# Redesigning a minibinder for a shark cystatin

The surface this binder covers has two parts: an exposed β-strand edge, whose backbone offers hydrogen bonds, and a neighbouring helix bearing nonpolar side chains. It belongs to a cystatin domain-containing protein from Galeoidea.

Target sequence: MLTFSVFLHCVCPQLKCSVVAKLNRPLHVYHAISYRSQLVAGTNYFIKVVVGDANDYIHMRVFQPLPSSNEKLSLLDIQTDKRLLDEIEYF

Starting 93-residue minibinder: GKRKIIKIRVRFNGKLVLAKKVIDYDLDEDGNITNKETEFKLYAYDENTGKEGTLSDEEHEKVMEAIEKVLEEAEKELEPYDYAEVEKEVDLN

Backbone model:
């Protein structure tokens, strides 16, 4: 079952730094508003994150490895210039 | 397959926040969960204008904290069914 803590981990400070680096600008708002996930020997997360005030979103692909792997969440890809109504698609 | 739908309406700081979680999965012959997919959406609307609002990071965190238990309890409530939906309300004012 997905929990609030898993959702927060997907947008934790470590991922924020990576997002800031990729976007090359500071973020004044940064939180996930939606996601789709797939259970695949770990979990793929595809997350819509608000990053600005004027219909300014990104989609992030994040992989959560199984606990036994000792690996941490990894940010695999970002799609920029998304709007609220853009559907999350697998990438 | 199995599908569970949980809707939560949250009133907070002059906003109506709508959360929706959809959980889809199958069970194999041994009863193990397979092909599990989840979708979660959270949208905020200004109650006065009806226009979409953006929650601050602090407001978003408070809303997510408030609905965490509601989501967990609702998922347990829906567990016995193959296809079920529930709607819950939370007032944080």
């Amino acid at each position: 079952m997905l929990t609030f803590s898993v959702f927060l981990h997907c947008v934790c400070p470590q991922l924020k730094c990576s997002v800031v680096a990729k976007l090359n600008r500071p973020l004044h708002v940064y939180h996930a508003i939606s996601y789709r996930s797939q259970l695949v020997a770990g979990t793929n997360y595809f997350i819509k994150v608000v990053v600005g005030d004027a219909n300014d979103y990104i989609h992030m692909r994040v992989f959560q490895p199984l606990p036994s792997s000792n690996e941490k969440l990894s940010l695999l890809d970002i799609q920029t210039d998304k709007r609220l109504l853009d559907e999350i698609e697998y990438f | 397959g199995k599908r569970k739908i949980i809707k939560i309406r949250v009133r907070f700081n002059g906003k109506l926040v709508l959360a929706k979680k959809v959980i889809d999965y199958d069970l194999d012959e041994d009863g193990n969960i397979t092909n599990k997919e989840t979708e979660f959406k959270l949208y905020a609307y200004d109650e006065n204008t009806g226009k979409e609002g953006t929650l601050s990071d602090e407001e978003h965190e408070k809303v997510m904290e408030a609905i965490e238990k509601v989501l967990e309890e609702a998922e347990k409530e829906l567990e016995p069914y193959d296809y079920a939906e529930v709607e819950k309300e939370v007032d944080l004012n």

All structures and binding effects here were predicted by computation, and none was measured.

In the starting model, binder residues 36 to 42 paired with target residues 33 to 39. Binder Phe40 rested against target Phe7 and Tyr35, while a binder helix presented Asp57, His60, Met64 and Glu68. Each trial changed the current lead, meaning the best binder so far.

## Trial 1: phenylalanine 40 to threonine, lysine 41 to histidine, glutamate 61 to tryptophan, glutamate 75 to valine

These changes greatly underperformed the start in silico, yielding no reliable complex. Threonine probably could not replace the Phe40 ring against target Phe7 and Tyr35, though any of the four changes may have contributed.

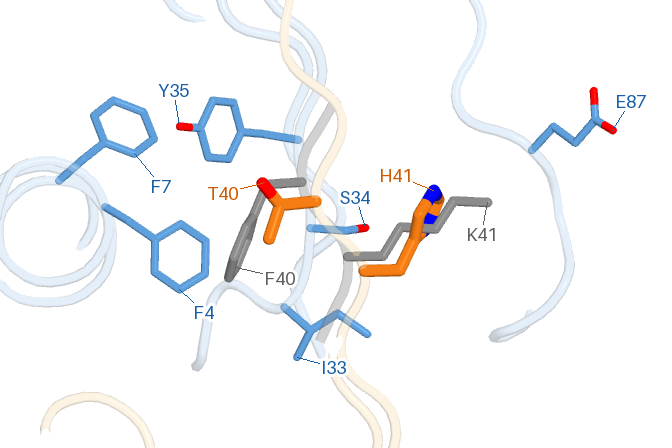
Phenylalanine 40 to threonine and lysine 41 to histidine near target Phe7, Ser34 and Tyr35, with old side chains gray, new ones orange and target residues blue. Dashes in these pictures mark polar contacts in a single prediction; a bond that most other predictions lack is treated as absent in the text.

## Trial 2: leucine 42 to alanine, glutamate 75 to leucine

Predicted affinity was essentially unchanged, so the start remained the current lead. Alanine kept the backbone hydrogen bond to target Ile33, which needs no particular side chain. Neither residue at binder position 75 made steady contact.

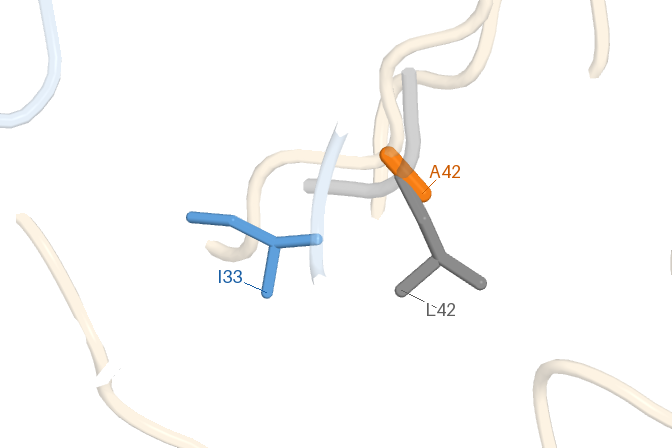
Leucine 42 to alanine beside target Ile33.

## Trial 3: glutamate 39 to tyrosine, serine 56 to glutamine, methionine 64 to tryptophan, glutamate 65 to isoleucine

This set roughly matched the current lead in silico and was not kept. Tryptophan touched target Phe4 and Leu8, where methionine had touched Phe4 and Phe7, and tyrosine still lay against target Arg36. Binder Asp57 and His60 lost contacts, perhaps offsetting any gain.

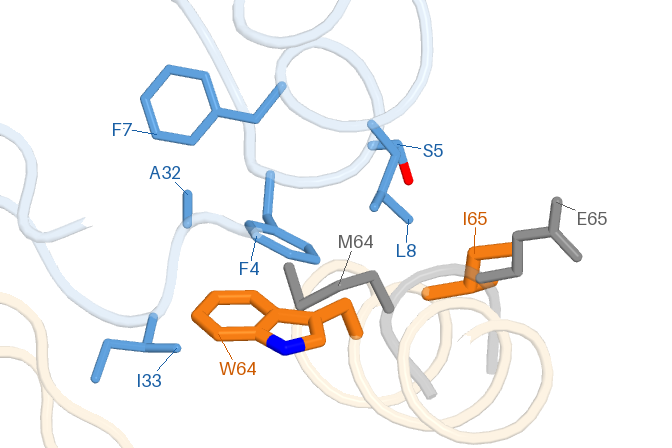
Methionine 64 to tryptophan and glutamate 65 to isoleucine near target Phe4, Ser5 and Leu8.

## Trial 4: lysine 36 to threonine, glutamate 37 to tyrosine, phenylalanine 40 to leucine, aspartate 57 to leucine

Predicted affinity was far lower, and the binder could not be placed with confidence. Losing the Phe40 ring may have mattered, as may replacing the carboxylates of Glu37 and Asp57, which had hydrogen-bonded to target Tyr90 and His31.

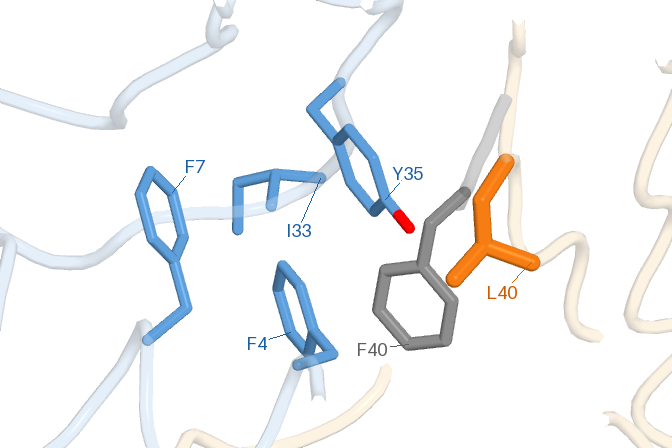
Phenylalanine 40 to leucine among target Phe4, Phe7 and Tyr35.

## Trial 5: glutamate 37 to leucine, phenylalanine 40 to histidine

The pair underperformed heavily in silico, with no dependable binding mode. Leucine cannot reproduce glutamate's hydrogen bond to target Tyr90, and histidine may be too polar for the target's aromatic patch.

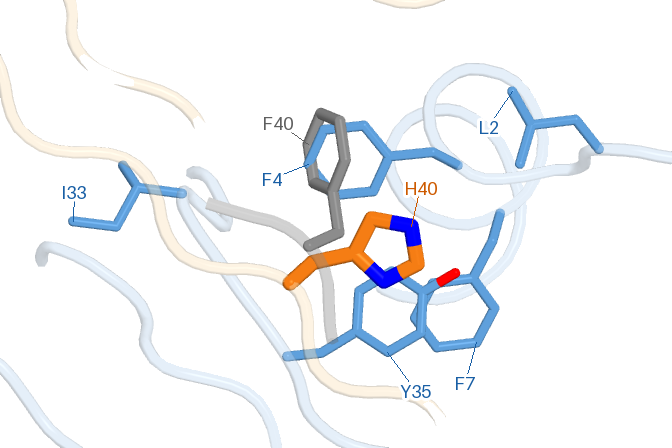
Phenylalanine 40 to histidine near target Phe4, Phe7 and Tyr35.

## Trial 6: threonine 38 to aspartate, aspartate 57 to phenylalanine, histidine 60 to asparagine, glutamate 75 to isoleucine

Predicted affinity was much lower, and the complex was uncertain. Aspartate put a charge where threonine had rested on target Tyr35, a plausible cost, but two partners of target His31 were also replaced.

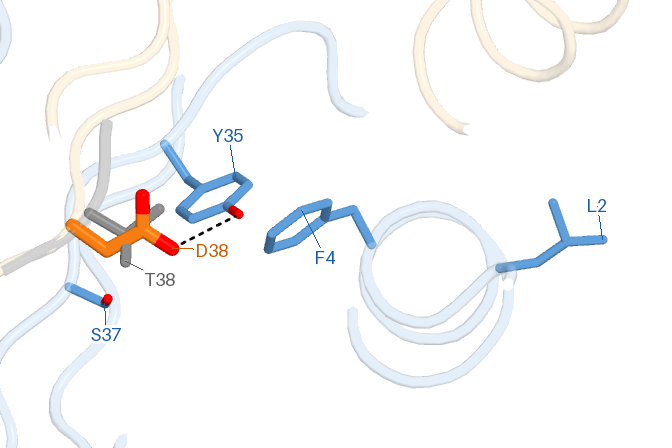
Threonine 38 to aspartate beside target Tyr35 and Ser37.

## Trial 7: lysine 21 to alanine, glutamate 37 to threonine, glutamate 39 to tryptophan, methionine 64 to leucine

In silico, this variant underperformed by a wide margin, leaving no trustworthy structure to explain why. Threonine may have been too short to reach target Tyr90, or leucine a poorer fit than methionine against target Phe4 and Phe7.

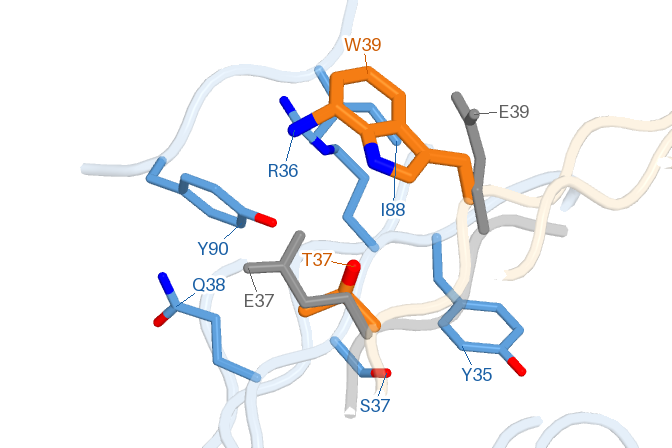
Glutamate 37 to threonine and glutamate 39 to tryptophan near target Arg36, Gln38 and Tyr90.

## Trial 8: histidine 60 to phenylalanine, glutamate 75 to aspartate

Predicted affinity was far higher, and this design became the current lead. Phenylalanine gave up histidine's hydrogen bond to the backbone of target Ala32 but packed against both His31 and Ile33. Binder Phe40 and Leu42 also closed onto target Ile33, suggesting better burial of that nonpolar side chain. Binder Lys41 gained a salt bridge to target Glu87, and the new Asp75 touched target Leu2, so the benefit may have had several sources.

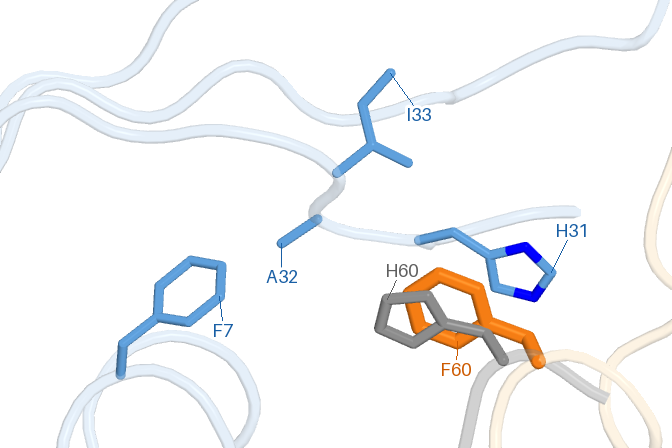
Histidine 60 to phenylalanine beside target His31, Ala32 and Ile33.

## Trial 9: lysine 36 to glycine, valine 70 to alanine

The pair outperformed the current lead in silico and was carried forward. Glycine lost lysine's packing against target Leu39 but kept the backbone hydrogen bond, while binder position 70 stayed off the interface. These contacts do not explain the gain, though glycine might ease strain in the loop.

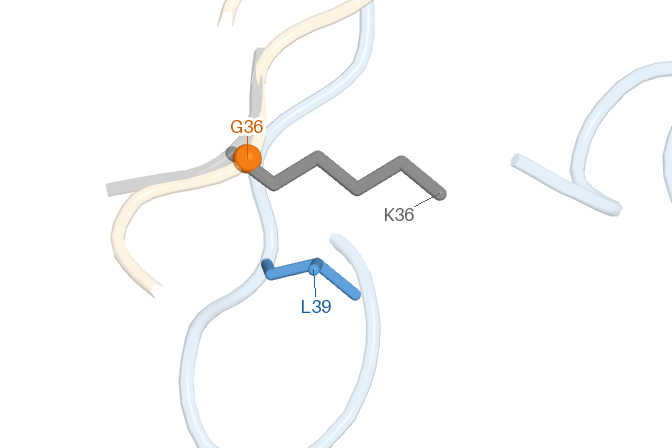
Lysine 36 to glycine beside target Leu39.

## Trial 10: valine 22 to isoleucine, glycine 36 to methionine, lysine 41 to leucine, glycine 53 to valine

Predicted affinity was lower. Methionine restored packing against target Leu39, but leucine only grazed the target and forfeited lysine's salt bridge to Glu87, a possible cause. Binder positions 22 and 53 made no lasting contact.

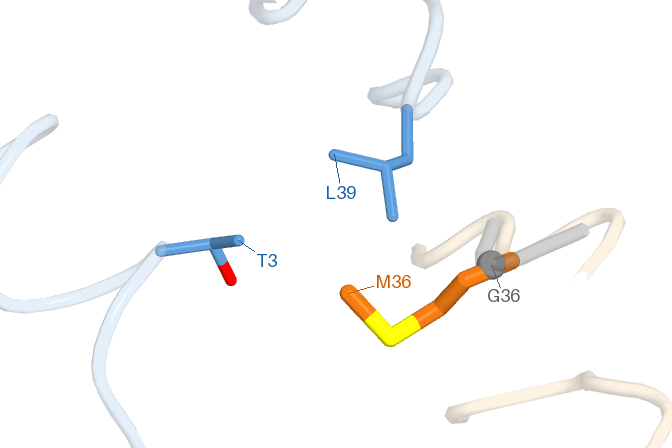
Glycine 36 to methionine near target Thr3 and Leu39.

## Trial 11: tyrosine 25 to tryptophan, aspartate 57 to serine, phenylalanine 60 to tyrosine, leucine 71 to phenylalanine

This combination underperformed in silico. Serine kept the hydrogen bond to target His31, and Tyr60 added one to the backbone of target Ala32. However, binder position 71 left target Phe4 and the salt bridge to target Glu87 disappeared, possibly outweighing that addition.

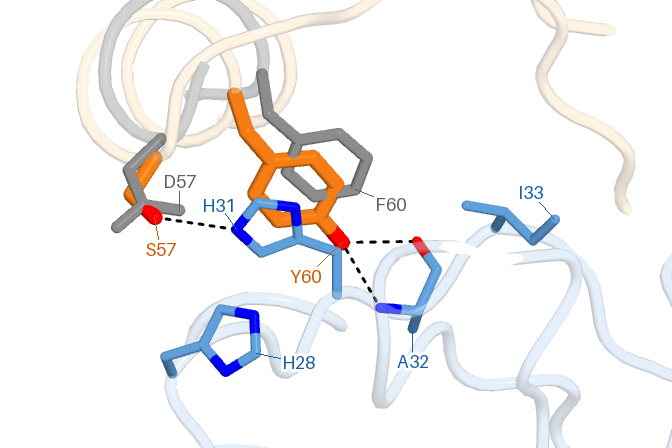
Phenylalanine 60 to tyrosine and aspartate 57 to serine near target His31, Ala32 and Ile33.

## Trial 12: leucine 42 to threonine, glutamate 52 to glutamine, threonine 54 to isoleucine, aspartate 75 to glutamate

With higher predicted affinity, this design became the current lead. Thr42, a residue well suited to strands, kept the backbone pairing with target Ile33 and added a side-chain hydrogen bond to that backbone. This is a plausible source of the gain, though it was not isolated. Gln52 retained a hydrogen bond to target Tyr57, Ile54 brushed target Asp53, and the restored Glu75 made no steady contact.

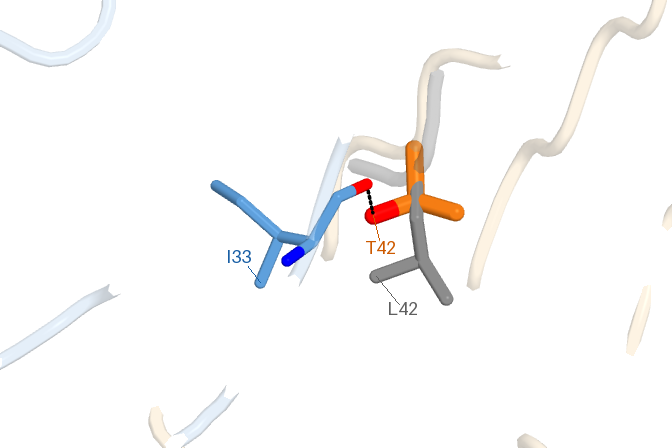
Leucine 42 to threonine beside target Ile33.

## Trial 13: glycine 36 to serine, glutamate 39 to lysine, phenylalanine 40 to tyrosine, isoleucine 54 to valine

The variant greatly underperformed in silico. Strand pairing survived, but lysine put a positive charge beside target Arg36, tyrosine brought a hydroxyl to a largely nonpolar patch, and binder Phe60 lost target Ile33. Any of these could have hurt.

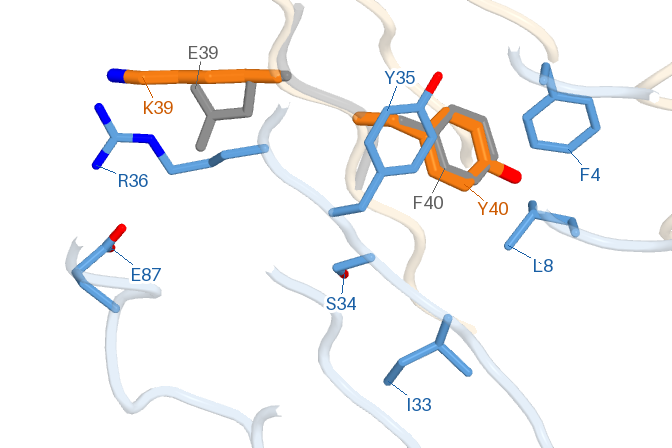
Phenylalanine 40 to tyrosine and glutamate 39 to lysine near target Phe4, Tyr35 and Arg36.

## Trial 14: glutamate 37 to aspartate, glutamate 68 to arginine

Predicted affinity came out far lower. Aspartate still reached target Tyr90 and gained a salt bridge to Arg36, making arginine the likelier cause. Binder Glu68 had packed against target Phe4 and Leu8 and hydrogen-bonded to Ser5 and His9, whereas arginine merely skimmed His9.

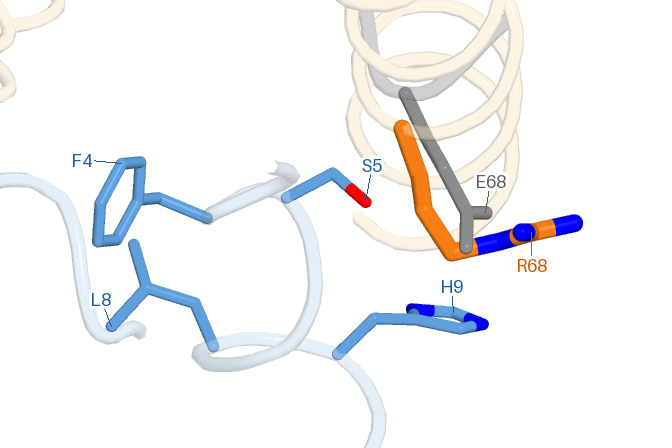
Glutamate 68 to arginine near target Phe4, Ser5, Leu8 and His9.

## Trial 15: glycine 36 to leucine, aspartate 57 to leucine

The two leucines underperformed sharply in silico. Leu36 added packing against target Leu39, but Leu57 lost aspartate's hydrogen bond to target His31, suggesting that this spot needs a polar partner. Binder Ile67 and Glu68 also slipped off target Phe4.

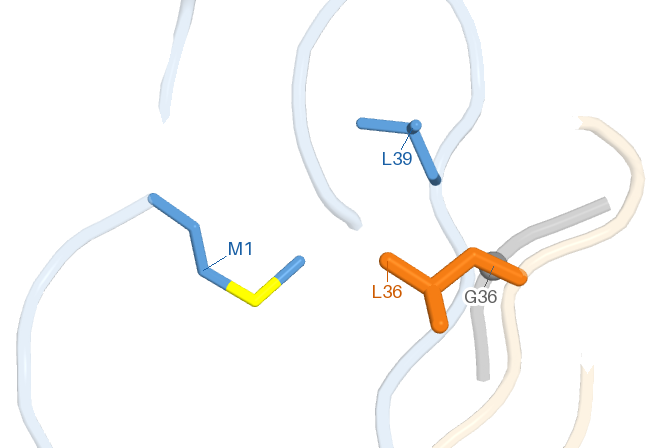
Glycine 36 to leucine near target Met1 and Leu39.

## Trial 16: threonine 42 to serine, phenylalanine 60 to asparagine

Much lower predicted affinity followed. Serine preserved both of threonine's hydrogen bonds, while asparagine touched target His31 but no longer Ile33. The missing ring is therefore the more likely explanation.

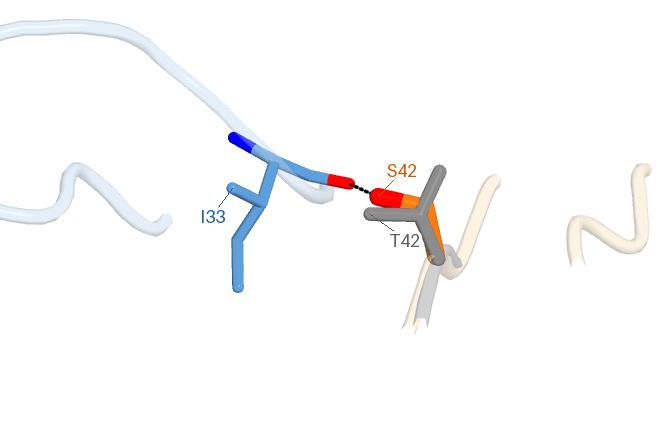
Threonine 42 to serine beside target Ile33.

## Trial 17: glutamate 39 to methionine, glutamate 72 to leucine

Predicted affinity stayed about level, and neither change was kept. Methionine still lay against target Arg36, and removing the charge near target Glu87 brought no evident benefit. Binder position 72 remained peripheral.

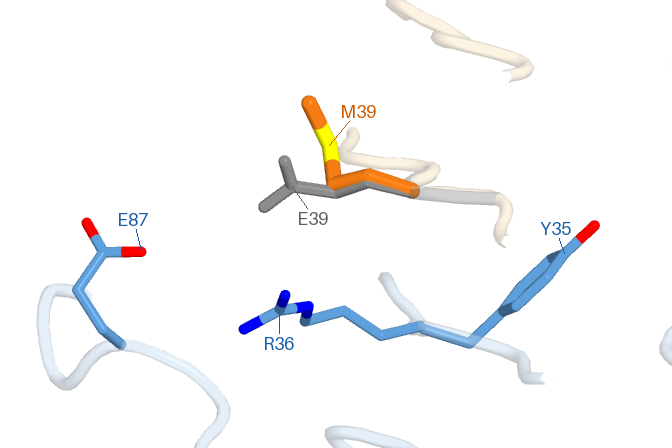
Glutamate 39 to methionine near target Tyr35, Arg36 and Glu87.

## The final design

The best design came from trial 12, with far higher predicted affinity than the start. It carried lysine 36 to glycine, leucine 42 to threonine, glutamate 52 to glutamine, threonine 54 to isoleucine, histidine 60 to phenylalanine and valine 70 to alanine.

Final sequence: GKRKIIKIRVRFNGKLVLAKKVIDYDLDEDGNITNGETEFKTYAYDENTGKQGILSDEEFEKVMEAIEKALEEAEKELEPYDYAEVEKEVDLN

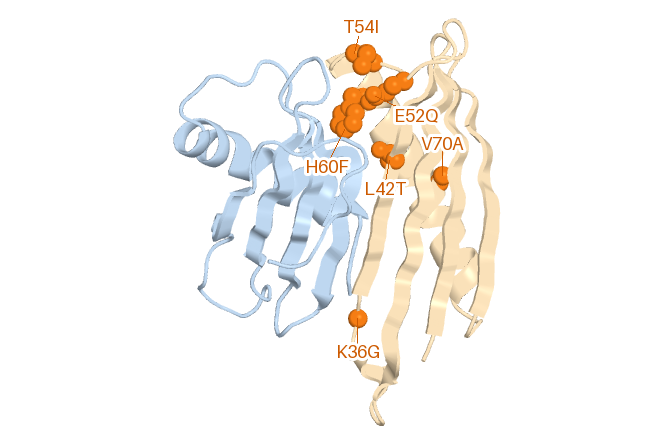
The final complex, with the target pale blue, the binder pale orange and side chains that differ from the start as orange spheres.

## What this target wants

Because changes always came in groups, preferences at single positions are inferences. The predictions favor backbone pairing from binder positions 36, 38, 40 and 42 to target Leu39, Ser37, Tyr35 and Ile33, with glycine at 36 and threonine at 42. They favor phenylalanines at 40 and 60 over the nonpolar surface, and Met64, Ile67 and Leu71 around target Phe4.

Around that core, the models favor matched polar partners: Glu37 for target Tyr90, Lys41 for target Glu87, Asp57 for target His31, and Glu68 for target Ser5 and His9. They argue against smaller or more polar residues at binder positions 40 and 60, nonpolar ones at 57, and positive charges at 39 or 68.